The target is a RidA family protein from Pseudomonadota: MSTVVRGGDFLFVRGLTAVDPQSGERVRGTTASETRQILTHLKQLLEAAGSSLERVVKVNVWLHSMLEAPNMNEVYARFFSDPPPARTVCGARLPDGVKVIIECTALA

The starting antibody Fv, numbered sequentially along its heavy (H:) and light (L:) chains: VH: QVQLQESGPGLVAPSQSLSITCTVSGFSLTSAFINWVRQPPGKGLEWLGMIYNARYISYNSALKSRLSISKDNSKSQVFLKMNSLHTDDTARYYCARFPAKGKSYWGQGTTVTVSS VL: DIVLTQSPASLSASVGETVTITCRASGNLYDMLAWYQQKQGKSPQLLVYYADQLADGVPSRFSGSGSGTQYSLKINSLQPDDFGSYYCQHDGDSTKTFGGGTKLEIK

The two are predicted to dock like this:
């Protein structure tokens, strides 16, 4: 299963859930803490692929409840600069107690 | 540049209400959390509550029954109201925007004295 | 609400010493913890966020650590400008509770 795939000038990052950075095991948390862990991991993945958060052009966020969007947004705003990437945020039934899934497209 | 500035009454009698205005500039209030924090003389910081929008407001549970936070995005203002004041409510009151990209922003605070 | 217990409440130390301030939480903070410095008559200044990330412009002699319910702020090689009060804060979803503070005084 590919986490990051290059297509042309873009990197496509699959939907990430919150994981322990050392073990790779999924962790339970709040909406805010899951968002922080996902975006920290995303930053690391992009940098390892020669990119950065500043090169992200599109983000998709799935929340277990749209009522949690302010909690996600408070953390999200700490990772992305002006101008922020284009973004979609939706509510969905997420598996296994997951509160947040984030995927993105970045320039390579 | 991001700025926050508090404006309050200075002196208020016990049992009355406190109203403080936080005026912000340098960022859009419509998509930001604004927090209220107070500090009694010689004592520590106490978080009072925060507002994102009318449907997302939270309060310190110990003070919740006396607090009301609201905002007016068109005026770039956030309002704190506290009812049924005691002398213990004497403090410096701050509004703040907590961290964005390794920074937090605080007003200079406004002192409110509750005394008869 | 989460309760943060900070210790010690006050601390005397000399320039050049290393000190550690602790913050214990009544529940898991998931590393959503910040540290602030406040000098007499001034607004608080952010030192650390997300438990271990230094704020902009903060010297590397400051460091944060910890997880779960136990967190620490370490200050290496104290400078005269480091004396003042320090607060931990849960930077959580619904509440932003502060610890009781630690006053750091010159010995």
């Amino acid at each position: 299963m590919s986490t990051v795939v290059r297509g042309g000038d873009f990197l496509f990052v699959r939907g990430l859930t919150a994981v322990d950075p050392q073990s790779g095991e999924r962790v339970r948390g709040t909406t805010a803490s899951e968002t922080r862990q996902i975006l920290t991991h995303l930053k690391q993945l992009l940098e390892a692929a020669g990119s950065s958060l500043e090169r992200v052009v599109k983000v998709n966020v799935w929340l277990h409840s749209m009522l949690e969007a302010p909690n996600m947004n408070e953390v999200y705003a700490r990772f992305f600069s002006d101008p922020p990437p284009a973004r979609t945020v939706c509510g969905a039934r997420l598996p296994d107690g997951v509160k947040v899934i984030i995927e993105c497209t970045a320039l390579a | 540049q991001v700025q926050l500035q508090e404006s309050g009454p200075g002196l208020v009698a016990p049992s009355q209400s406190l109203s403080i205005t936080c005026t912000v500039s340098g960022f859009s209030l419509t998509s930001a959390f604004i927090n209220w924090v107070r500090q009694p003389p010689g004592k520590g910081l106490e978080w009072l509550g925060m507002i994102y929008n009318a449907r997302y407001i939270s309060y310190n549970s110990a003070l919740k029954s006396r607090l009301s936070i609201s905002k007016d995005n068109s005026k770039s203002q956030v309002f704190l109201k506290m009812n049924s004041l005691h002398t213990d409510d004497t403090a410096r009151y701050y509004c703040a925007r907590f961290p964005a990209k390794g920074k937090s922003y605080w007003g200079q605070g406004t002192t409110v004295t509750v005394s008869s | 609400d989460i309760v943060l217990t900070q210790s010690p409440a006050s601390l005397s130390a000399s320039v050049g010493e290393t000190v550690t301030i602790t913050c214990r939480a009544s529940g898991n903070l998931y590393d959503m913890l910040a540290w602030y410095q406040q000098k007499q008559g001034k607004s608080p200044q952010l030192l650390v966020y997300y438990a271990d990330q230094l704020a902009d412009g903060v010297p590397s002699r400051f460091s944060g650590s910890g997880s779960g319910t136990q967190y620490s702020l370490k200050i290496n090689s104290l400078q005269p400008d480091d004396f003042g009060s320090y607060y931990c804060q849960h930077d959580g979803d619904s509440t932003k509770t502060f610890g009781g503070g630690t006053k750091l005084e010159i010995k």

All structures and binding effects here are computed predictions rather than experimental measurements.

Trial 1 changes Y to V at position L:50. There is reason to expect that this makes binding much weaker. The tyrosine lies against target R36 and hydrogen-bonds to target R78, whereas the valine variant cannot be placed reliably on the target. A short, branched side chain probably cannot cover the surface that the ring does. The starting sequence remains the working design.

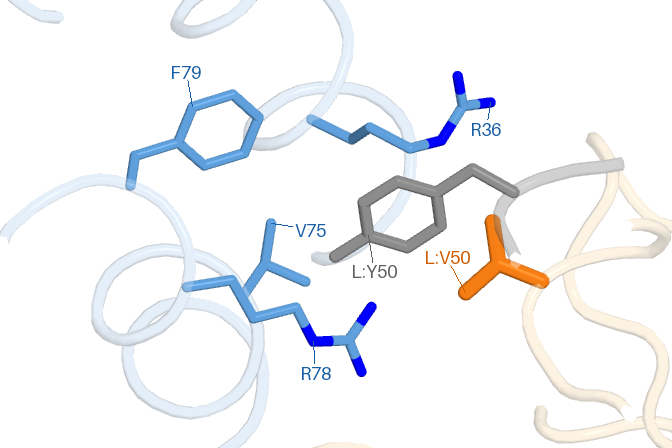
Y to V at L:50, with the old side chain gray, the new one orange, and target R36, V75, R78 and F79 blue. Dashes in these pictures mark polar contacts in a single prediction; the text goes by what most predictions agree on, which may be fewer bonds.

Trial 2 combines R to E at position H:55 with Y to N at position H:56. The pair is predicted to be affinity-enhancing. Neither residue at H:55 keeps a steady contact with the target, and H:N56 rests on target P70 as the tyrosine does. Elsewhere, L:M32 gains contact with target A32. These small changes do not clearly explain the gain, and neither substitution can be credited alone. Both enter the working design.

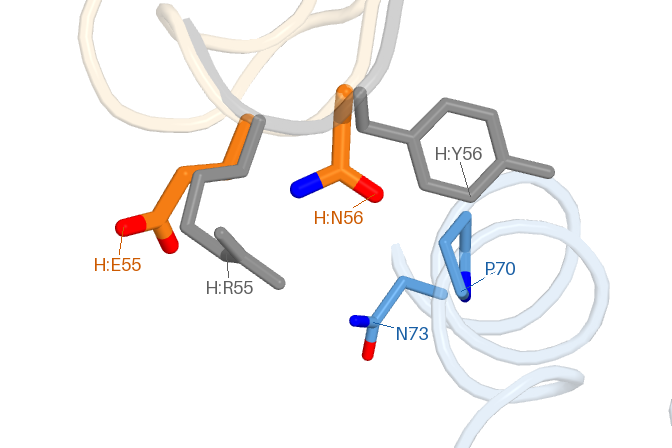
R to E at H:55 and Y to N at H:56, with target P70 and N73, the old binder overlaid on the new pose.

Trial 3 introduces K to Q at position L:96, producing a large loss in predicted binding. The lysine forms a salt bridge with target E74, despite sitting near the positive target R78. With glutamine, no dependable binding arrangement emerges. Glutamine can hydrogen-bond but is uncharged, so the charge pairing seems to matter. The lysine stays.

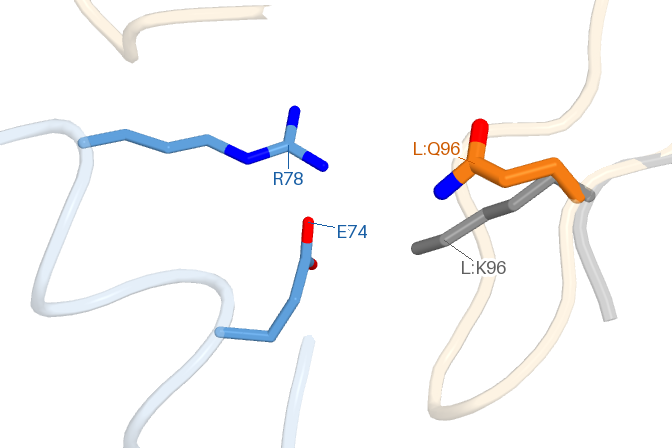
K to Q at L:96, overlaid on the earlier pose beside target E74 and R78.

Trial 4 tests K to E at position H:101, and the computed verdict is neutral. A salt bridge to target E54 gives way to one with target K43, while several contacts elsewhere come and go. With partners of both signs within reach, this position apparently tolerates a charge reversal. The working design is unchanged.

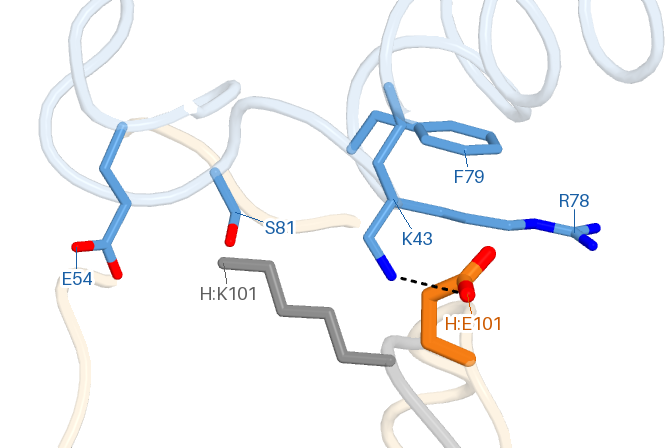
K to E at H:101, near target K43, E54 and S81.

Trial 5 changes K to R at position H:101. The model suggests that affinity stays about where it was. Arginine preserves the salt bridge to target E54, touches target L53 and F79, and hydrogen-bonds to the latter's backbone. Extra contacts need not bring a gain, perhaps because holding a long side chain still has its own cost. H:K101 is retained.

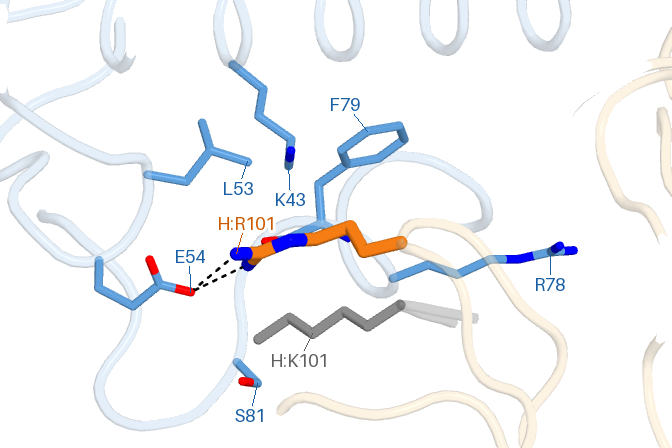
K to R at H:101, near target L53, E54 and F79.

Trial 6 pairs S to K at position H:31 with Y to F at position L:30. Binding is expected to be weaker. H:S31 hydrogen-bonds to target D82, whereas the lysine only grazes target A77 and P84. L:F30 keeps the tyrosine's packing against target G29, T30 and S33, and its backbone bonds to target R36. The contacts cast more suspicion on the lysine, but the two effects cannot be separated. Neither substitution is kept.

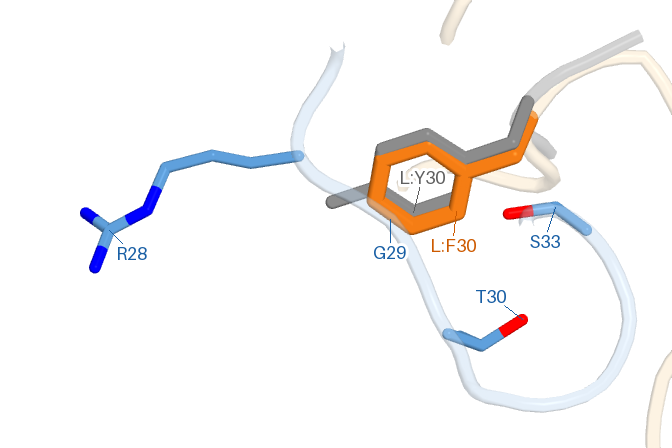
Y to F at L:30, beside target G29, T30 and S33.

Trial 7 introduces F to A at position H:33 and D to N at position L:91, producing a steep loss in modelled binding. H:F33 lies across target N73, E74 and A77, and L:D91 forms a salt bridge with target R78. The variant has no trustworthy placement. Losing the ring, the charge or both could be responsible, and both original residues stay.

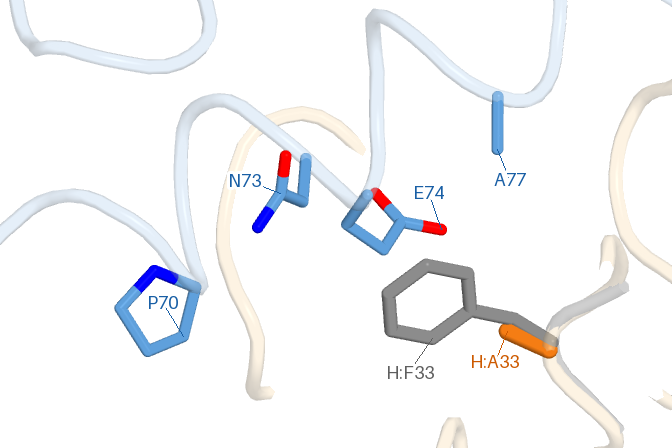
F to A at H:33, overlaid on the earlier pose near target N73, E74 and A77.

Trial 8 tests N to F at position H:56, and the predicted verdict is a loss. Phenylalanine still meets target P70, but target A32 loses both its contact with L:M32 and its backbone hydrogen bond with L:D93. The substitution may shift how the antibody sits, with the cost falling on the other chain. H:N56 remains.

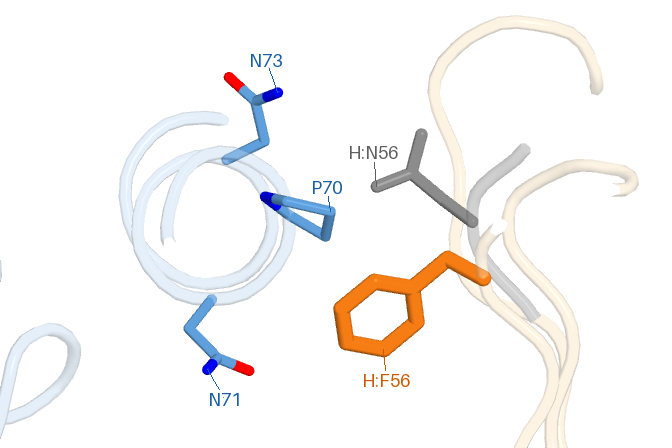
N to F at H:56, near target P70, N71 and N73.

Trial 9 changes M to S at position L:32. The model suggests that this leaves affinity far lower than before. Methionine fits against target A32, S33 and R36 on a helix, and with serine the bound arrangement becomes uncertain. A small polar group is probably a poor replacement for that long, flexible, nonpolar chain. The substitution is dropped.

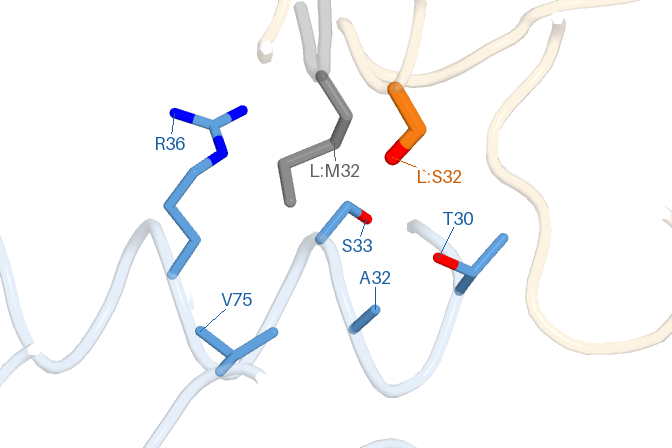
M to S at L:32, beside target A32, S33 and R36.

Trial 10 combines F to D at position H:33 with Y to E at position L:30. There is reason to expect much weaker binding. H:F33 covers target N73, E74 and A77, while L:Y30 covers target G29, T30 and S33. No convincing complex emerges for the variant. Acids probably sacrifice ring packing and are costly to shield from water, though the share of each substitution is unknown. Both rings stay.

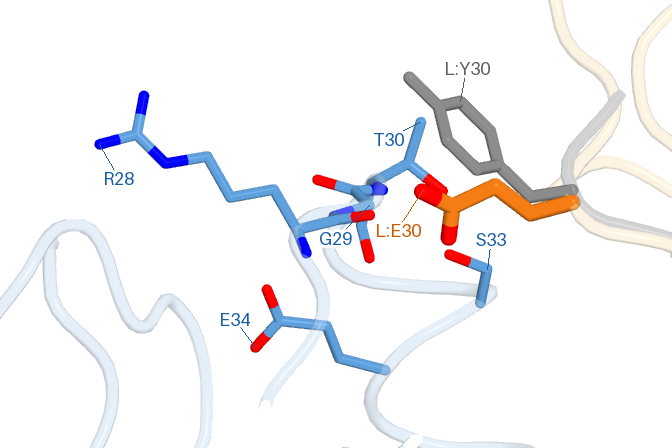
Y to E at L:30, overlaid on the earlier pose near target G29, T30, S33 and E34.

Trial 11 changes Y to G at position H:52, which is computed to be affinity-enhancing. Neither residue touches the target consistently. However, L:D91 gains a hydrogen bond from its backbone to target R78 and is no longer close to the like-charged target E74. Removing the bulky ring may let the interface settle more comfortably. H:G52 joins the working design.

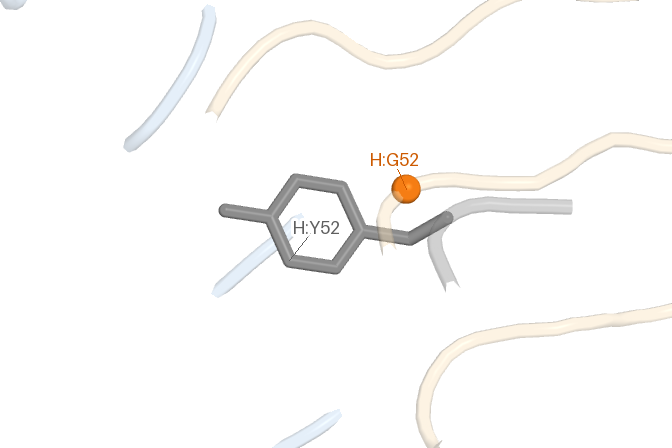
Y to G at H:52, with no target residue close enough to draw.

Trial 12 introduces S to A at position L:94, producing essentially no net change in predicted binding. The serine has no lasting target contact, while the alanine's backbone hydrogen-bonds to target N71. Meanwhile, H:N56 trades target P70 for packing and a hydrogen bond with target N73. These arrangements appear comparable, and L:S94 stays.

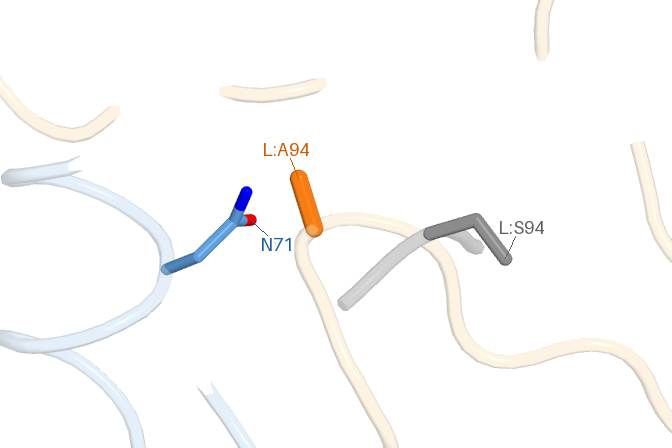
S to A at L:94, beside target N71.

Trial 13 tests P to Q at position H:99, and the computed verdict is a gain. Both residues only brush target R78, so the contacts do not explain it. Proline restricts the backbone, and replacing it might let this loop adjust. H:Q99 is carried forward.

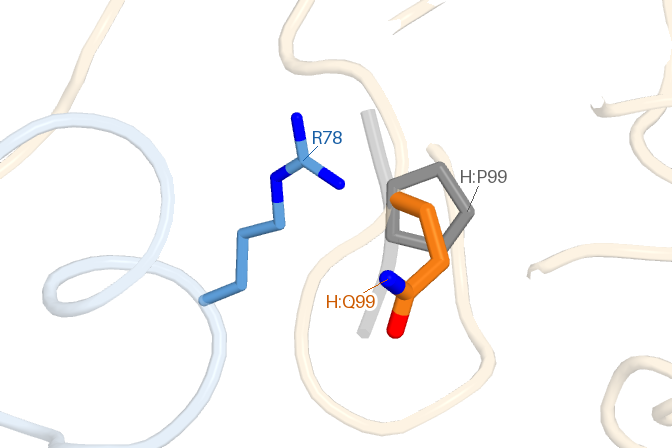
P to Q at H:99, beside target R78.

Trial 14 changes N to Y at position H:56. The model leaves affinity roughly where it was. Either residue rests on target P70. Target D82 loses its hydrogen bond with H:S31 and bonds to the backbone of H:S28 in place of the side chain. Restoring the original tyrosine is tolerated in this background, so trial 8 implies no general rule against rings here. The working design keeps H:N56.

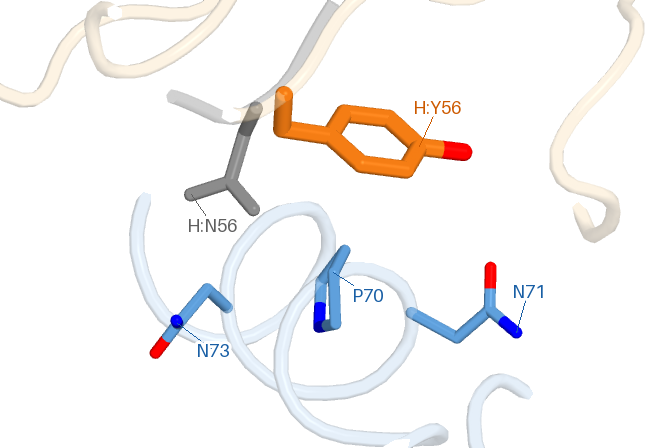
N to Y at H:56, near target P70, N71 and N73.

Trial 15 changes S to K at position H:28. Binding is expected to be neither appreciably stronger nor weaker. The serine's hydrogen bond to target D82 becomes simple packing, and L:Y50 gains a hydrogen bond to target R78. The lysine forms no salt bridge, a reminder that neighbouring opposite charges do not always pair. H:S28 stays.

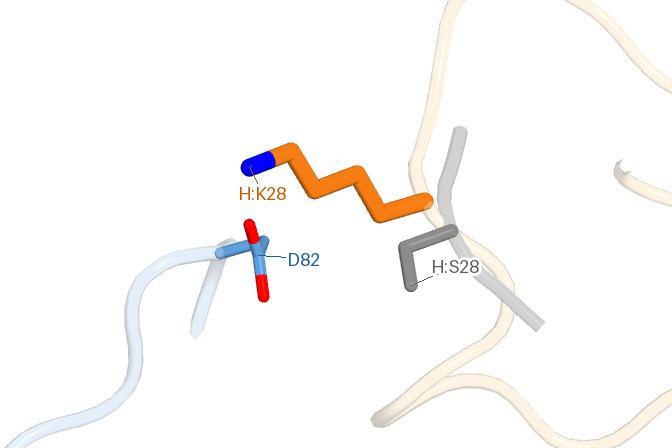
S to K at H:28, beside target D82.

Trial 16 changes Y to F at position L:50, which is predicted to be affinity-neutral. Both rings lie against target R36 and F79. Elsewhere, L:D31 gains a salt bridge to target R36, packing around target R78 rearranges, and H:S28 and H:S31 lose their bonds to target D82. Together with trial 1, this suggests that the ring matters more than its hydroxyl. L:Y50 is retained.

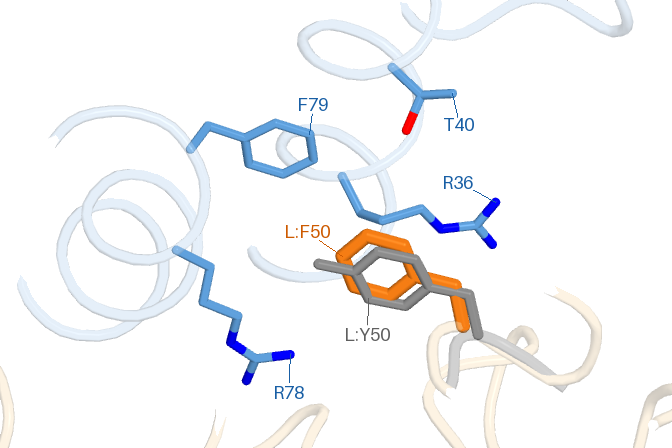
Y to F at L:50, near target R36, T40, R78 and F79.

The best design carries Y to G at H:52, R to E at H:55, Y to N at H:56 and P to Q at H:99. It has a confidently modelled interface and is predicted to bind far better than the start.

Its sequence: VH: QVQLQESGPGLVAPSQSLSITCTVSGFSLTSAFINWVRQPPGKGLEWLGMIGNAENISYNSALKSRLSISKDNSKSQVFLKMNSLHTDDTARYYCARFQAKGKSYWGQGTTVTVSS VL: DIVLTQSPASLSASVGETVTITCRASGNLYDMLAWYQQKQGKSPQLLVYYADQLADGVPSRFSGSGSGTQYSLKINSLQPDDFGSYYCQHDGDSTKTFGGGTKLEIK

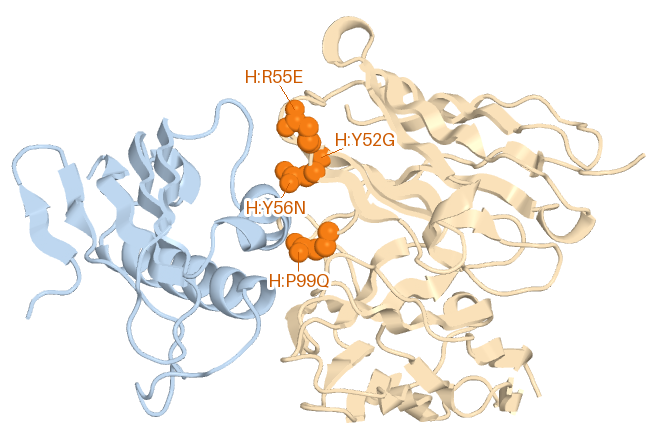
The final complex, with the target pale blue, the binder pale orange and the substituted side chains as orange spheres.

Against this target, the predictions favor an aromatic ring at L:50 against target R36 and F79, a long nonpolar side chain at L:32 against target A32, S33 and R36, and a positive charge at L:96 facing target E74. They also favor keeping rings at H:33, on the target helix around E74, and at L:30, over target G29, T30 and S33, along with an acid at L:91 for target R78, although that evidence comes only from paired substitutions. H:101 accepts either charge, and the hydrogen bonds to target D82 appear dispensable.

The predicted gains come from positions with little direct contact: glycine at H:52, glutamine at H:99, and H:E55 together with H:N56. The predictions therefore favor adjusting these heavy-chain loops, while avoiding phenylalanine at H:56, small or acidic replacements for the main packing residues, and loss of the charge that pairs with target E74.